# Mutating a nanobody against a bacterial endonuclease

The target is a bacterial endonuclease: MSRRRKAPTGHVYLIHFQTRYRHAGHYLGFATDLEQRLDQHRAGRGARLLEVVGGAGIGWKVVRVWAGDRAFERTLKRRKKAPKRLCPICRGDTAYDDVDERGLRPPGMDGCGA

The starting nanobody, numbered sequentially like the target: EVQLVESGGGQVETGGSLRLSCQASGSDFSKINMAWFRQRPGKEREFVATIDSSGDLITYGSSVKGRFTISRDNAKSTVYLQMNSLKPEDTAVYYCYAIRRLRPSWGQGTQVTVSS

Modelled complex:
């Protein structure tokens, strides 16, 4: 694929939790290398909330991704109830198809079939 | 796999306008978030604008906000970048960008040159 170092691409991404952890049902994040950042999250690293959510056996998946910068992430985080309002699952919306269904799964749901 | 083809680049004087187009194929355009990036001479590729698949979320990089407008026409599977009040620092290769199911796709790029 690409042979040279990937150009930085800023992405804002929204993660939906299978069930709530305390009051949290979502995680809104930013990455300059989205694939690497999501690999960190799948390994239980890179964000304390996702670490404890995974430790509680709660699966999660990425449900939206936008190209954007940190200013965009901050704008979305300042909006009241923004993660729930942006989440297609919570809105019952099937129009979005920009997600990876291989997000972190609860213990014992990791598909090793292959 | 999404295939992206940019057009509309060229040379324009400071203060002028250009409209870039990007036609997408190979996937359902109505479900794809679209964006523009650019690479100025000697610099890393940088974010310019994004428009989500529903058209509800539009955002711009700070250097172009107020001057550039992103839009989409789902019937034509096309995203646009209207560039007004162009400055020499807007000289760059502009790239159309899509990410679907965490798989990025880039166009070939179109050169925009703004002369003083």
């Amino acid at each position: 694929m690409s042979r040279r170092r990937k150009a930085p691409t800023g992405h804002v991404y929204l993660i939906h939790f299978q069930t709530r952890y305390r009051h949290a049902g979502h995680y809104l994040g930013f990455a300059t290398d989205l694939e690497q950042r999501l690999d960190q999250h799948r390994a239980g690293r890179g964000a304390r909330l996702l670490e404890v959510v995974g430790g509680a056996g709660i699966g999660w998946k990425v449900v939206r991704v936008w190209a954007g910068d940190r200013a965009f992430e901050r704008t979305l985080k300042r909006r009241k109830k923004a993660p729930k309002r942006l989440c297609p699952i919570c809105r019952g919306d099937t129009a979005y198809d920009d997600v990876d269904e291989r997000g972190l799964r609860p213990p014992g749901m990791d598909g090793c079939g292959a | 796999e999404v295939q992206l083809v940019e057009s509309g680049g060229g040379q324009v004087e400071t203060g002028g306008s250009l409209r870039l187009s990007c036609q997408a194929s190979g996937s359902d355009f109505s479900k794809i978030n679209m964006a523009w990036f650019r690479q100025r001479p000697g610099k890393e590729r940088e974010f310019v604008a994004t428009i989500d698949s529903s058209g509800d979320l539009i955002t711009y990089g700070s250097s172009v906000k107020g001057r550039f407008t992103i839009s989409r026409d789902n019937a034509k599977s096309t995203v646009y970048l209207q560039m007004n009040s162009l400055k020499p620092e807007d000289t760059a290769v502009y790239y159309c960008y899509a990410i679907r199911r965490l798989r990025p796709s880039w166009g070939q790029g179109t050169q925009v040159t703004v002369s003083s």

All structures and binding changes here are computational predictions, not experimental observations.

## The CDR loops

The binder's S30, in CDR1, has no lasting contact, while R100, in CDR3, forms a salt bridge with target D97. What happens to predicted binding with S30K + R100K?

It likely stays put. K30 also finds no steady partner, and K100 keeps the salt bridge, so either positive side chain seems to serve. The starting design remains the baseline.

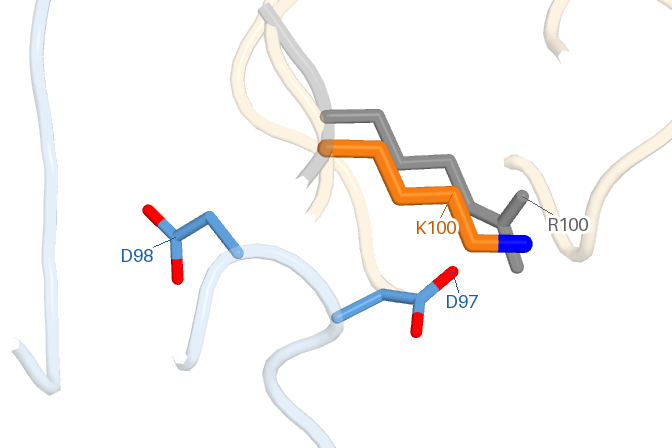
R100K near target D97 and D98, with the old side chain gray, the new one orange and target residues blue. Here and below, any dashes link polar atoms that lie close in one sampled model; the description keeps to bonds found in a majority of the models.

In CDR1, N33 hydrogen-bonds to the backbone of target V65; in CDR2, L57 rests on target W66 and L76. Is N33E + L57I a predicted improvement or a regression?

An improvement, and it becomes the baseline. The binder shifts, losing R100's salt bridge. E33 pairs with target R64 and lies against W66, while I57 meets target F72, L76 and R79. The new charge pair plausibly helps, though either mutation could be responsible.

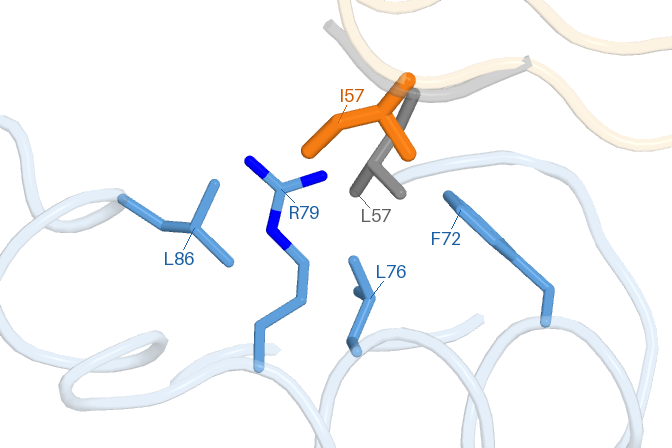
L57I near target F72, L76, R79 and L86, with the old binder overlaid on the new pose.

CDR1's A35 grazes target A67, and CDR3's R103 lies against target G103. Is A35K + R103L expected to increase affinity?

No; a large decrease is expected, and no reliable binding pose emerges. Lysine may be too long and charged for alanine's place, but there are no contacts to confirm this.

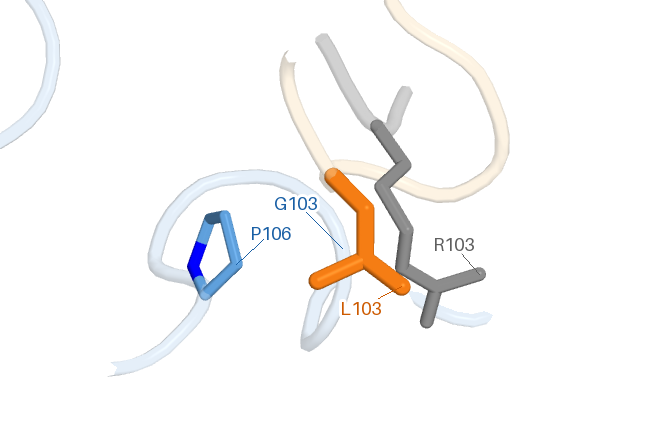
R103L overlaid on the baseline pose, near target G103 and P106.

CDR2's T50 hydrogen-bonds to the backbone of target A67 and touches F72. CDR3's I99 sits on target V65 and W66. How does predicted binding respond to T50I + I99F?

It falls sharply, leaving the pose uncertain. Isoleucine lacks threonine's hydrogen-bonding hydroxyl, and phenylalanine may crowd the target's strand; either could do the damage.

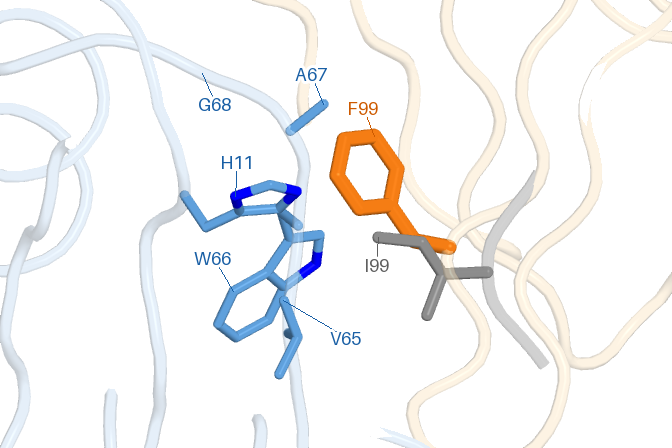
I99F overlaid on the baseline pose, near target H11, V65, W66 and A67.

## CDR2 and the target's R64 and W66

Two CDR2 residues engage target R64: D52 through a salt bridge and S53 through a hydrogen bond. Does D52G + S53N improve on the baseline or fall behind?

It improves predicted binding and is carried forward. G52 only brushes the target, and N53 keeps the hydrogen bond. The binder's D56 now forms salt bridges with target R64 and R91, and T50 settles on W66. Removing a side chain may let the loop seat its other residues better.

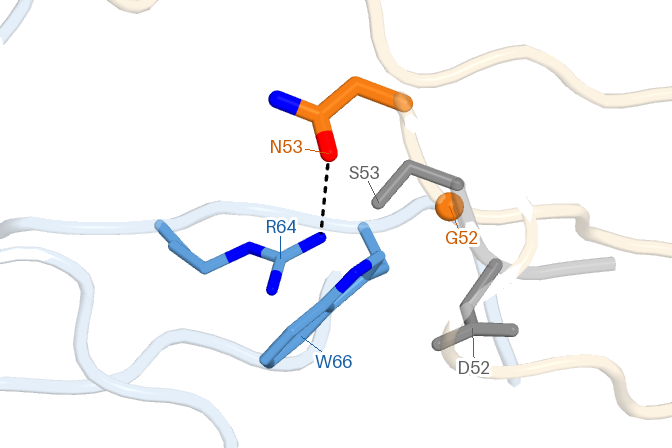
D52G + S53N beside target R64 and W66.

G52 skims target R64 and W66, while CDR3's L102 touches target V65 and D100. Should G52F + L102V raise affinity?

No; a large drop is predicted. The pose moves, with F52 against target W66, F72, L76 and L86, and V102 along target V62 to V65 and L104. However, D56 loses both salt bridges and T50 leaves W66. The added hydrophobic contact apparently fails to repay these losses.

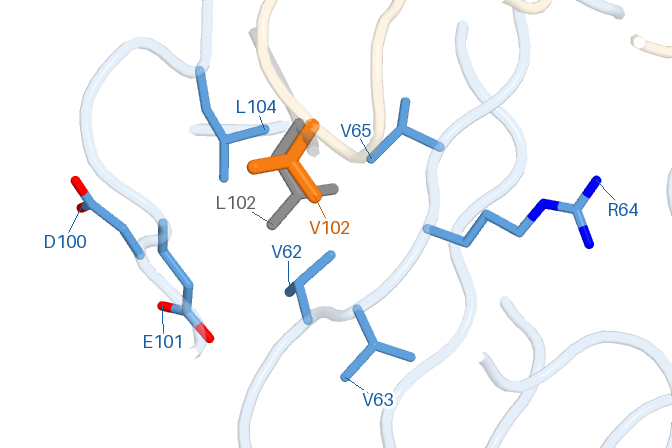
L102V near target V62 to V65 and L104, with the old binder overlaid on the new pose.

I57 sits among target W66, F72, L76 and L86. CDR3's Y97 hydrogen-bonds to target H11 and rests on A67. What happens to binding with I57S + Y97S?

It likely goes far down, and no convincing pose is found. Serine is probably too small and polar for the hydrophobic patch, and too short to replace tyrosine.

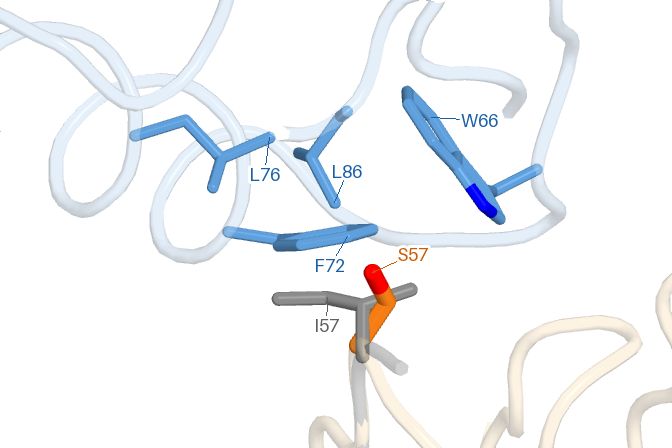
I57S overlaid on the baseline pose, near target W66, F72, L76 and L86.

In CDR2, D56 pairs with target R64 and R91 and touches L86, while T59 leans on target F72. Is D56Q + T59Q a step forward or back?

A predicted step back. Q59 still reaches F72, but Q56 has no stable partner, and T50 and I57 lose target W66. The missing negative charge is the likeliest cause.

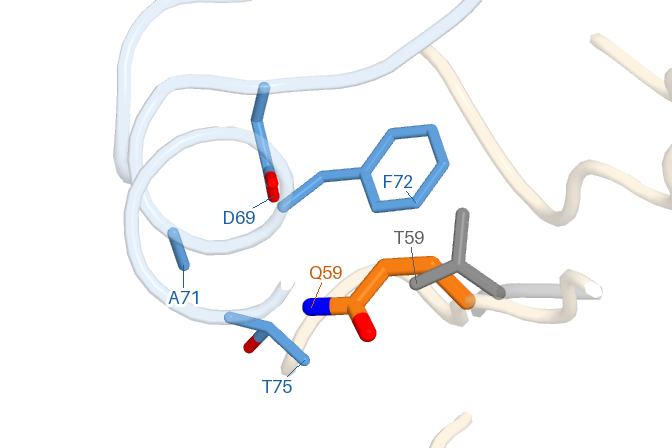
T59Q near target D69, A71, F72 and T75.

I57 still occupies the target's hydrophobic patch, and R100 now only grazes target D97 and D98. Is I57V + R100Y expected to strengthen binding?

Yes, and this candidate becomes the baseline. V57 keeps target W66, F72 and L86 but gives up L76, Y100 holds no steady contact, and the binder's R103 regains target G103. Valine appears large enough, but the contacts do not clearly explain the gain.

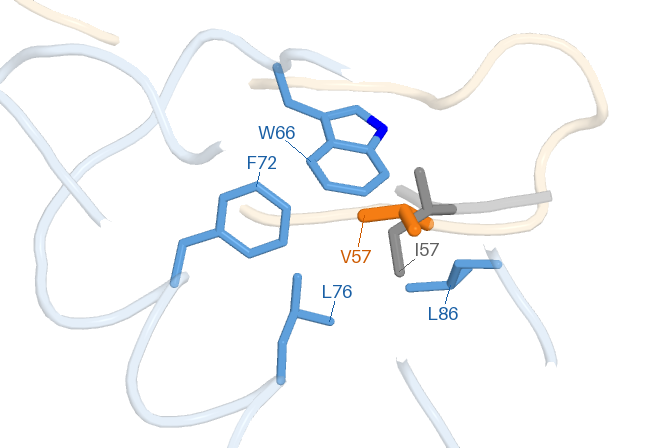
I57V near target W66, F72, L76 and L86.

G52 lies lightly against target R64 and W66, and N53 hydrogen-bonds to that arginine. Which way does predicted binding move with G52I + N53Q?

Down. I52 contacts target W66 and F72, while Q53 rests on R64 and hydrogen-bonds to target Y96 instead. D56 loses R64, though it gains target R79, and T50 leaves W66. Again, a side chain at 52 may be displacing its neighbors.

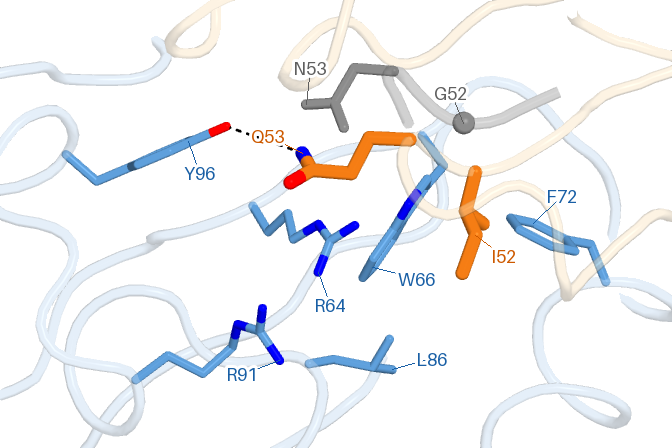
G52I + N53Q near target R64, W66, F72 and Y96.

G52 makes only glancing contact, and R103 lies against target G103 and P107. Does G52V + R103I gain or lose ground?

It loses heavily in the prediction. I103 keeps only target G103. V52 touches target W66, while T50 loses that residue and D56 loses R64 and L86. This recurring pattern suggests that even valine is too large at 52, though R103I may contribute.

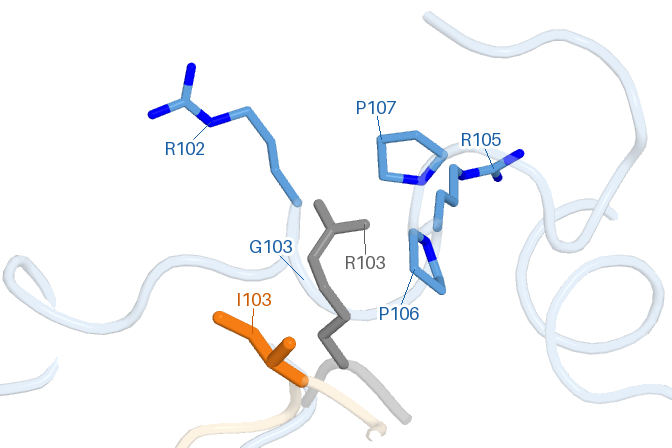
R103I near target R102, G103, P106 and P107.

## Around the target's H11, A67 and nearby arginines

G52 is close to target R64, and Y97 engages target H11 and A67. Is higher affinity expected from G52E + Y97D?

No; much lower affinity is expected, with no dependable pose. Glutamate might complement the arginine, but it adds bulk at 52, and aspartate cannot match tyrosine's reach or ring.

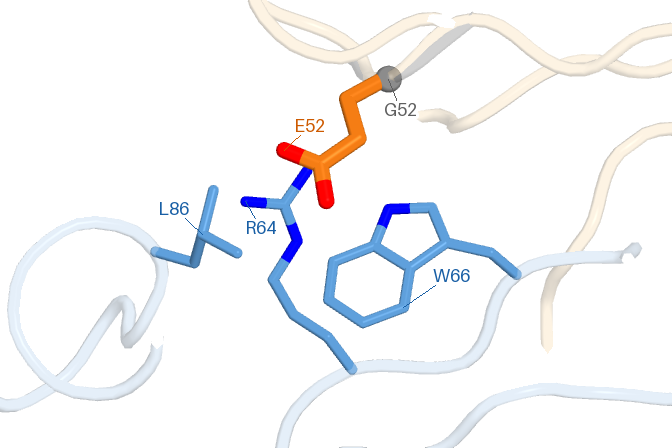
G52E overlaid on the baseline pose, near target R64, W66 and L86.

CDR2's S54 just brushes target R91, while Y97 has its hydrogen bond to target H11. What becomes of binding with S54G + Y97R?

It likely drops steeply, and the pose is unresolved. Since S54 contributes little contact, suspicion falls on losing the tyrosine, although glycine could also loosen CDR2.

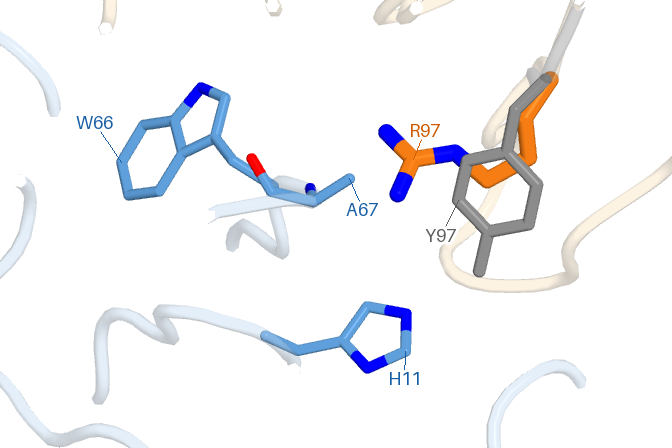
Y97R overlaid on the baseline pose, near target H11, W66 and A67.

E33 forms a salt bridge with target R64 and both touches and hydrogen-bonds to W66. N53 also bonds to R64. Is E33L + N53S better or worse than the baseline?

Far worse, by prediction, with no trustworthy pose. Serine at 53 bonded to R64 in an earlier baseline, so the likelier cause is leucine, which can make neither of glutamate's polar interactions.

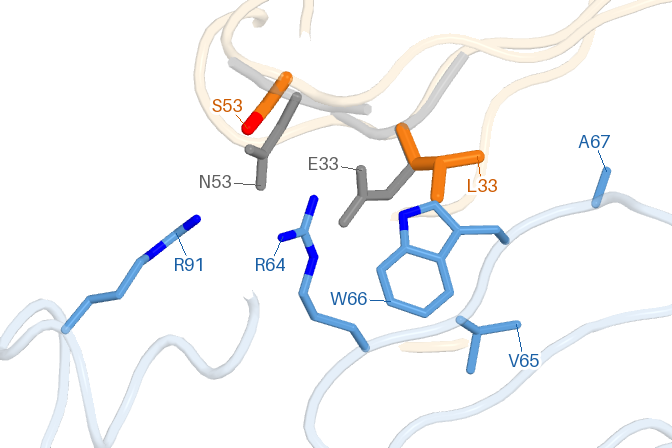
E33L + N53S overlaid on the baseline pose, near target R64, W66 and R91.

D56 bridges target R64 and R91, and V57 touches target W66, F72 and L86. Would D56I + V57Y be expected to bind more tightly?

No; a large loss is predicted. The binder shifts, and I56 merely grazes target R79. Y57 contacts target F72, L76, R79 and L86 but misses W66. As with D56Q, removing the charge probably costs an anchor, and the larger ring does not compensate.

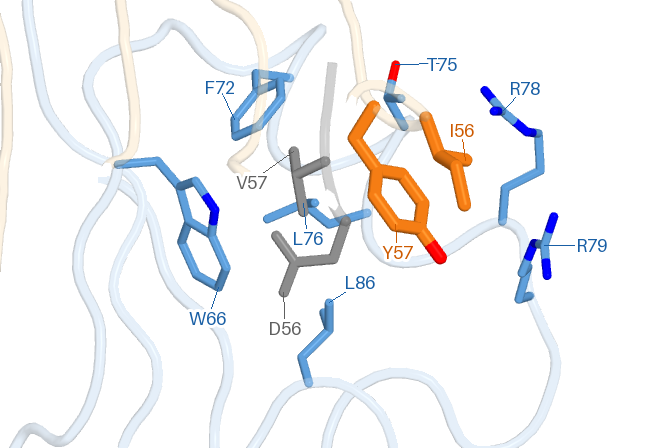
D56I + V57Y near target W66, F72, L76, R79 and L86.

## Along the target's strand from V65 to A67

T50 rests on target W66 and hydrogen-bonds to the A67 backbone; R103 touches target G103 and P107. What does T50I + R103V do to predicted binding?

It weakens greatly, and no clear pose remains. Both candidates containing T50I fare this way, which points to the hydroxyl. Yet every candidate with a hydrophobic replacement for R103 also does badly, so the cause stays open.

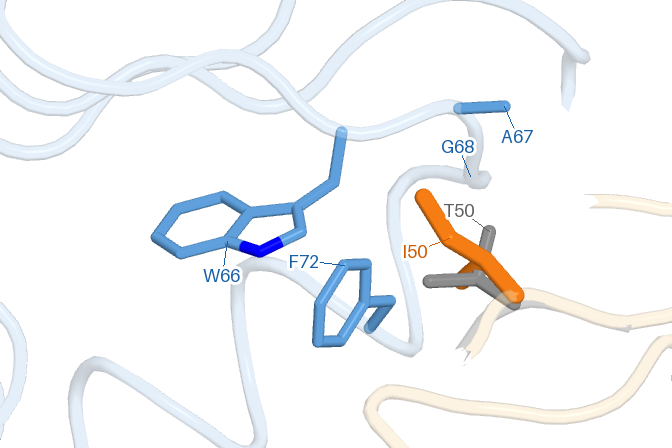
T50I overlaid on the baseline pose, near target W66, A67, G68 and F72.

A35 and T50 both face target A67, one with a light touch and the other with a hydrogen bond. Is A35W + T50W an advance or a setback?

A large predicted setback, without a credible pose. Two tryptophans probably cannot fit where small residues approach the target's strand.

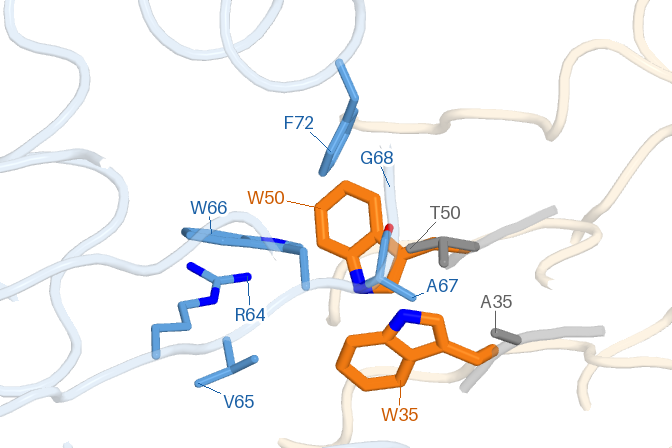
A35W + T50W near target R64 to G68 and F72.

In CDR3, I99 covers target V65 and W66, and L102 touches target V62, R64, E101, G103 and L104. Is I99P + L102I expected to raise affinity?

No; a decrease is expected. P99 keeps both partners, but I102 retains only target G103, which the binder's R103 loses. Isoleucine's earlier branching may fit poorly, or proline may reshape the loop.

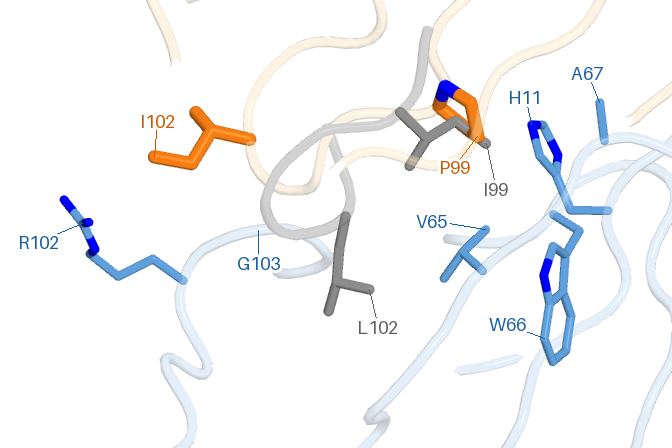
I99P + L102I near target V65, W66 and G103, with the old binder overlaid on the new pose.

## The whole interface

The best design carries N33E + D52G + S53N + L57V + R100Y. It has a confidently modelled interface and is predicted to bind far better than the start.

Its sequence is: EVQLVESGGGQVETGGSLRLSCQASGSDFSKIEMAWFRQRPGKEREFVATIGNSGDVITYGSSVKGRFTISRDNAKSTVYLQMNSLKPEDTAVYYCYAIYRLRPSWGQGTQVTVSS

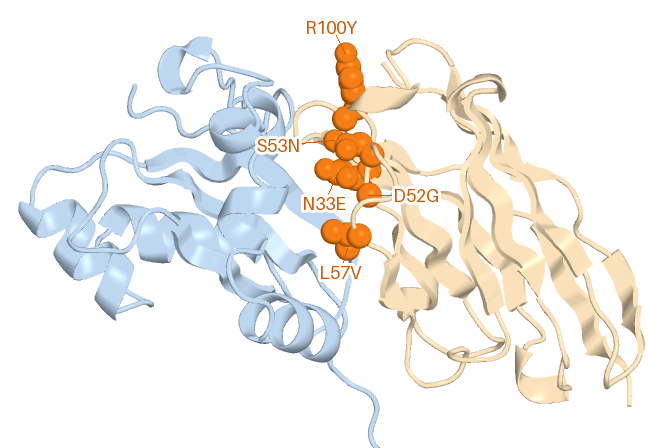
The final complex, with the target pale blue, the binder pale orange and side chains that differ from the start as orange spheres.

What does this target want from a binder? Because mutations came in pairs, single-position preferences are inferences. The predictions favor acidic and polar groups around target R64: E33, N53 and D56, with D56 also reaching R91. They favor glycine at binder position 52, apparently letting T50 lie on target W66 and D56 reach the arginines.

The target's W66, F72 and L86 suit a modest aliphatic residue such as V57, with T59 alongside. Target H11 and the V65 to A67 strand are served by the binder's Y97, I99 and hydrogen-bonding T50, while L102 and R103 cover the region around target G103. In the framework, F37 and F47 rest on target T9 and A67, and E46 pairs with target K6, though these go untested.

The predictions argue against bulk at binder positions 35, 50 and 52, removing the charges at 33, 56 and 103, and replacing Y97. Extra hydrophobic contact is not favored when it comes at the cost of the salt bridges to target R64.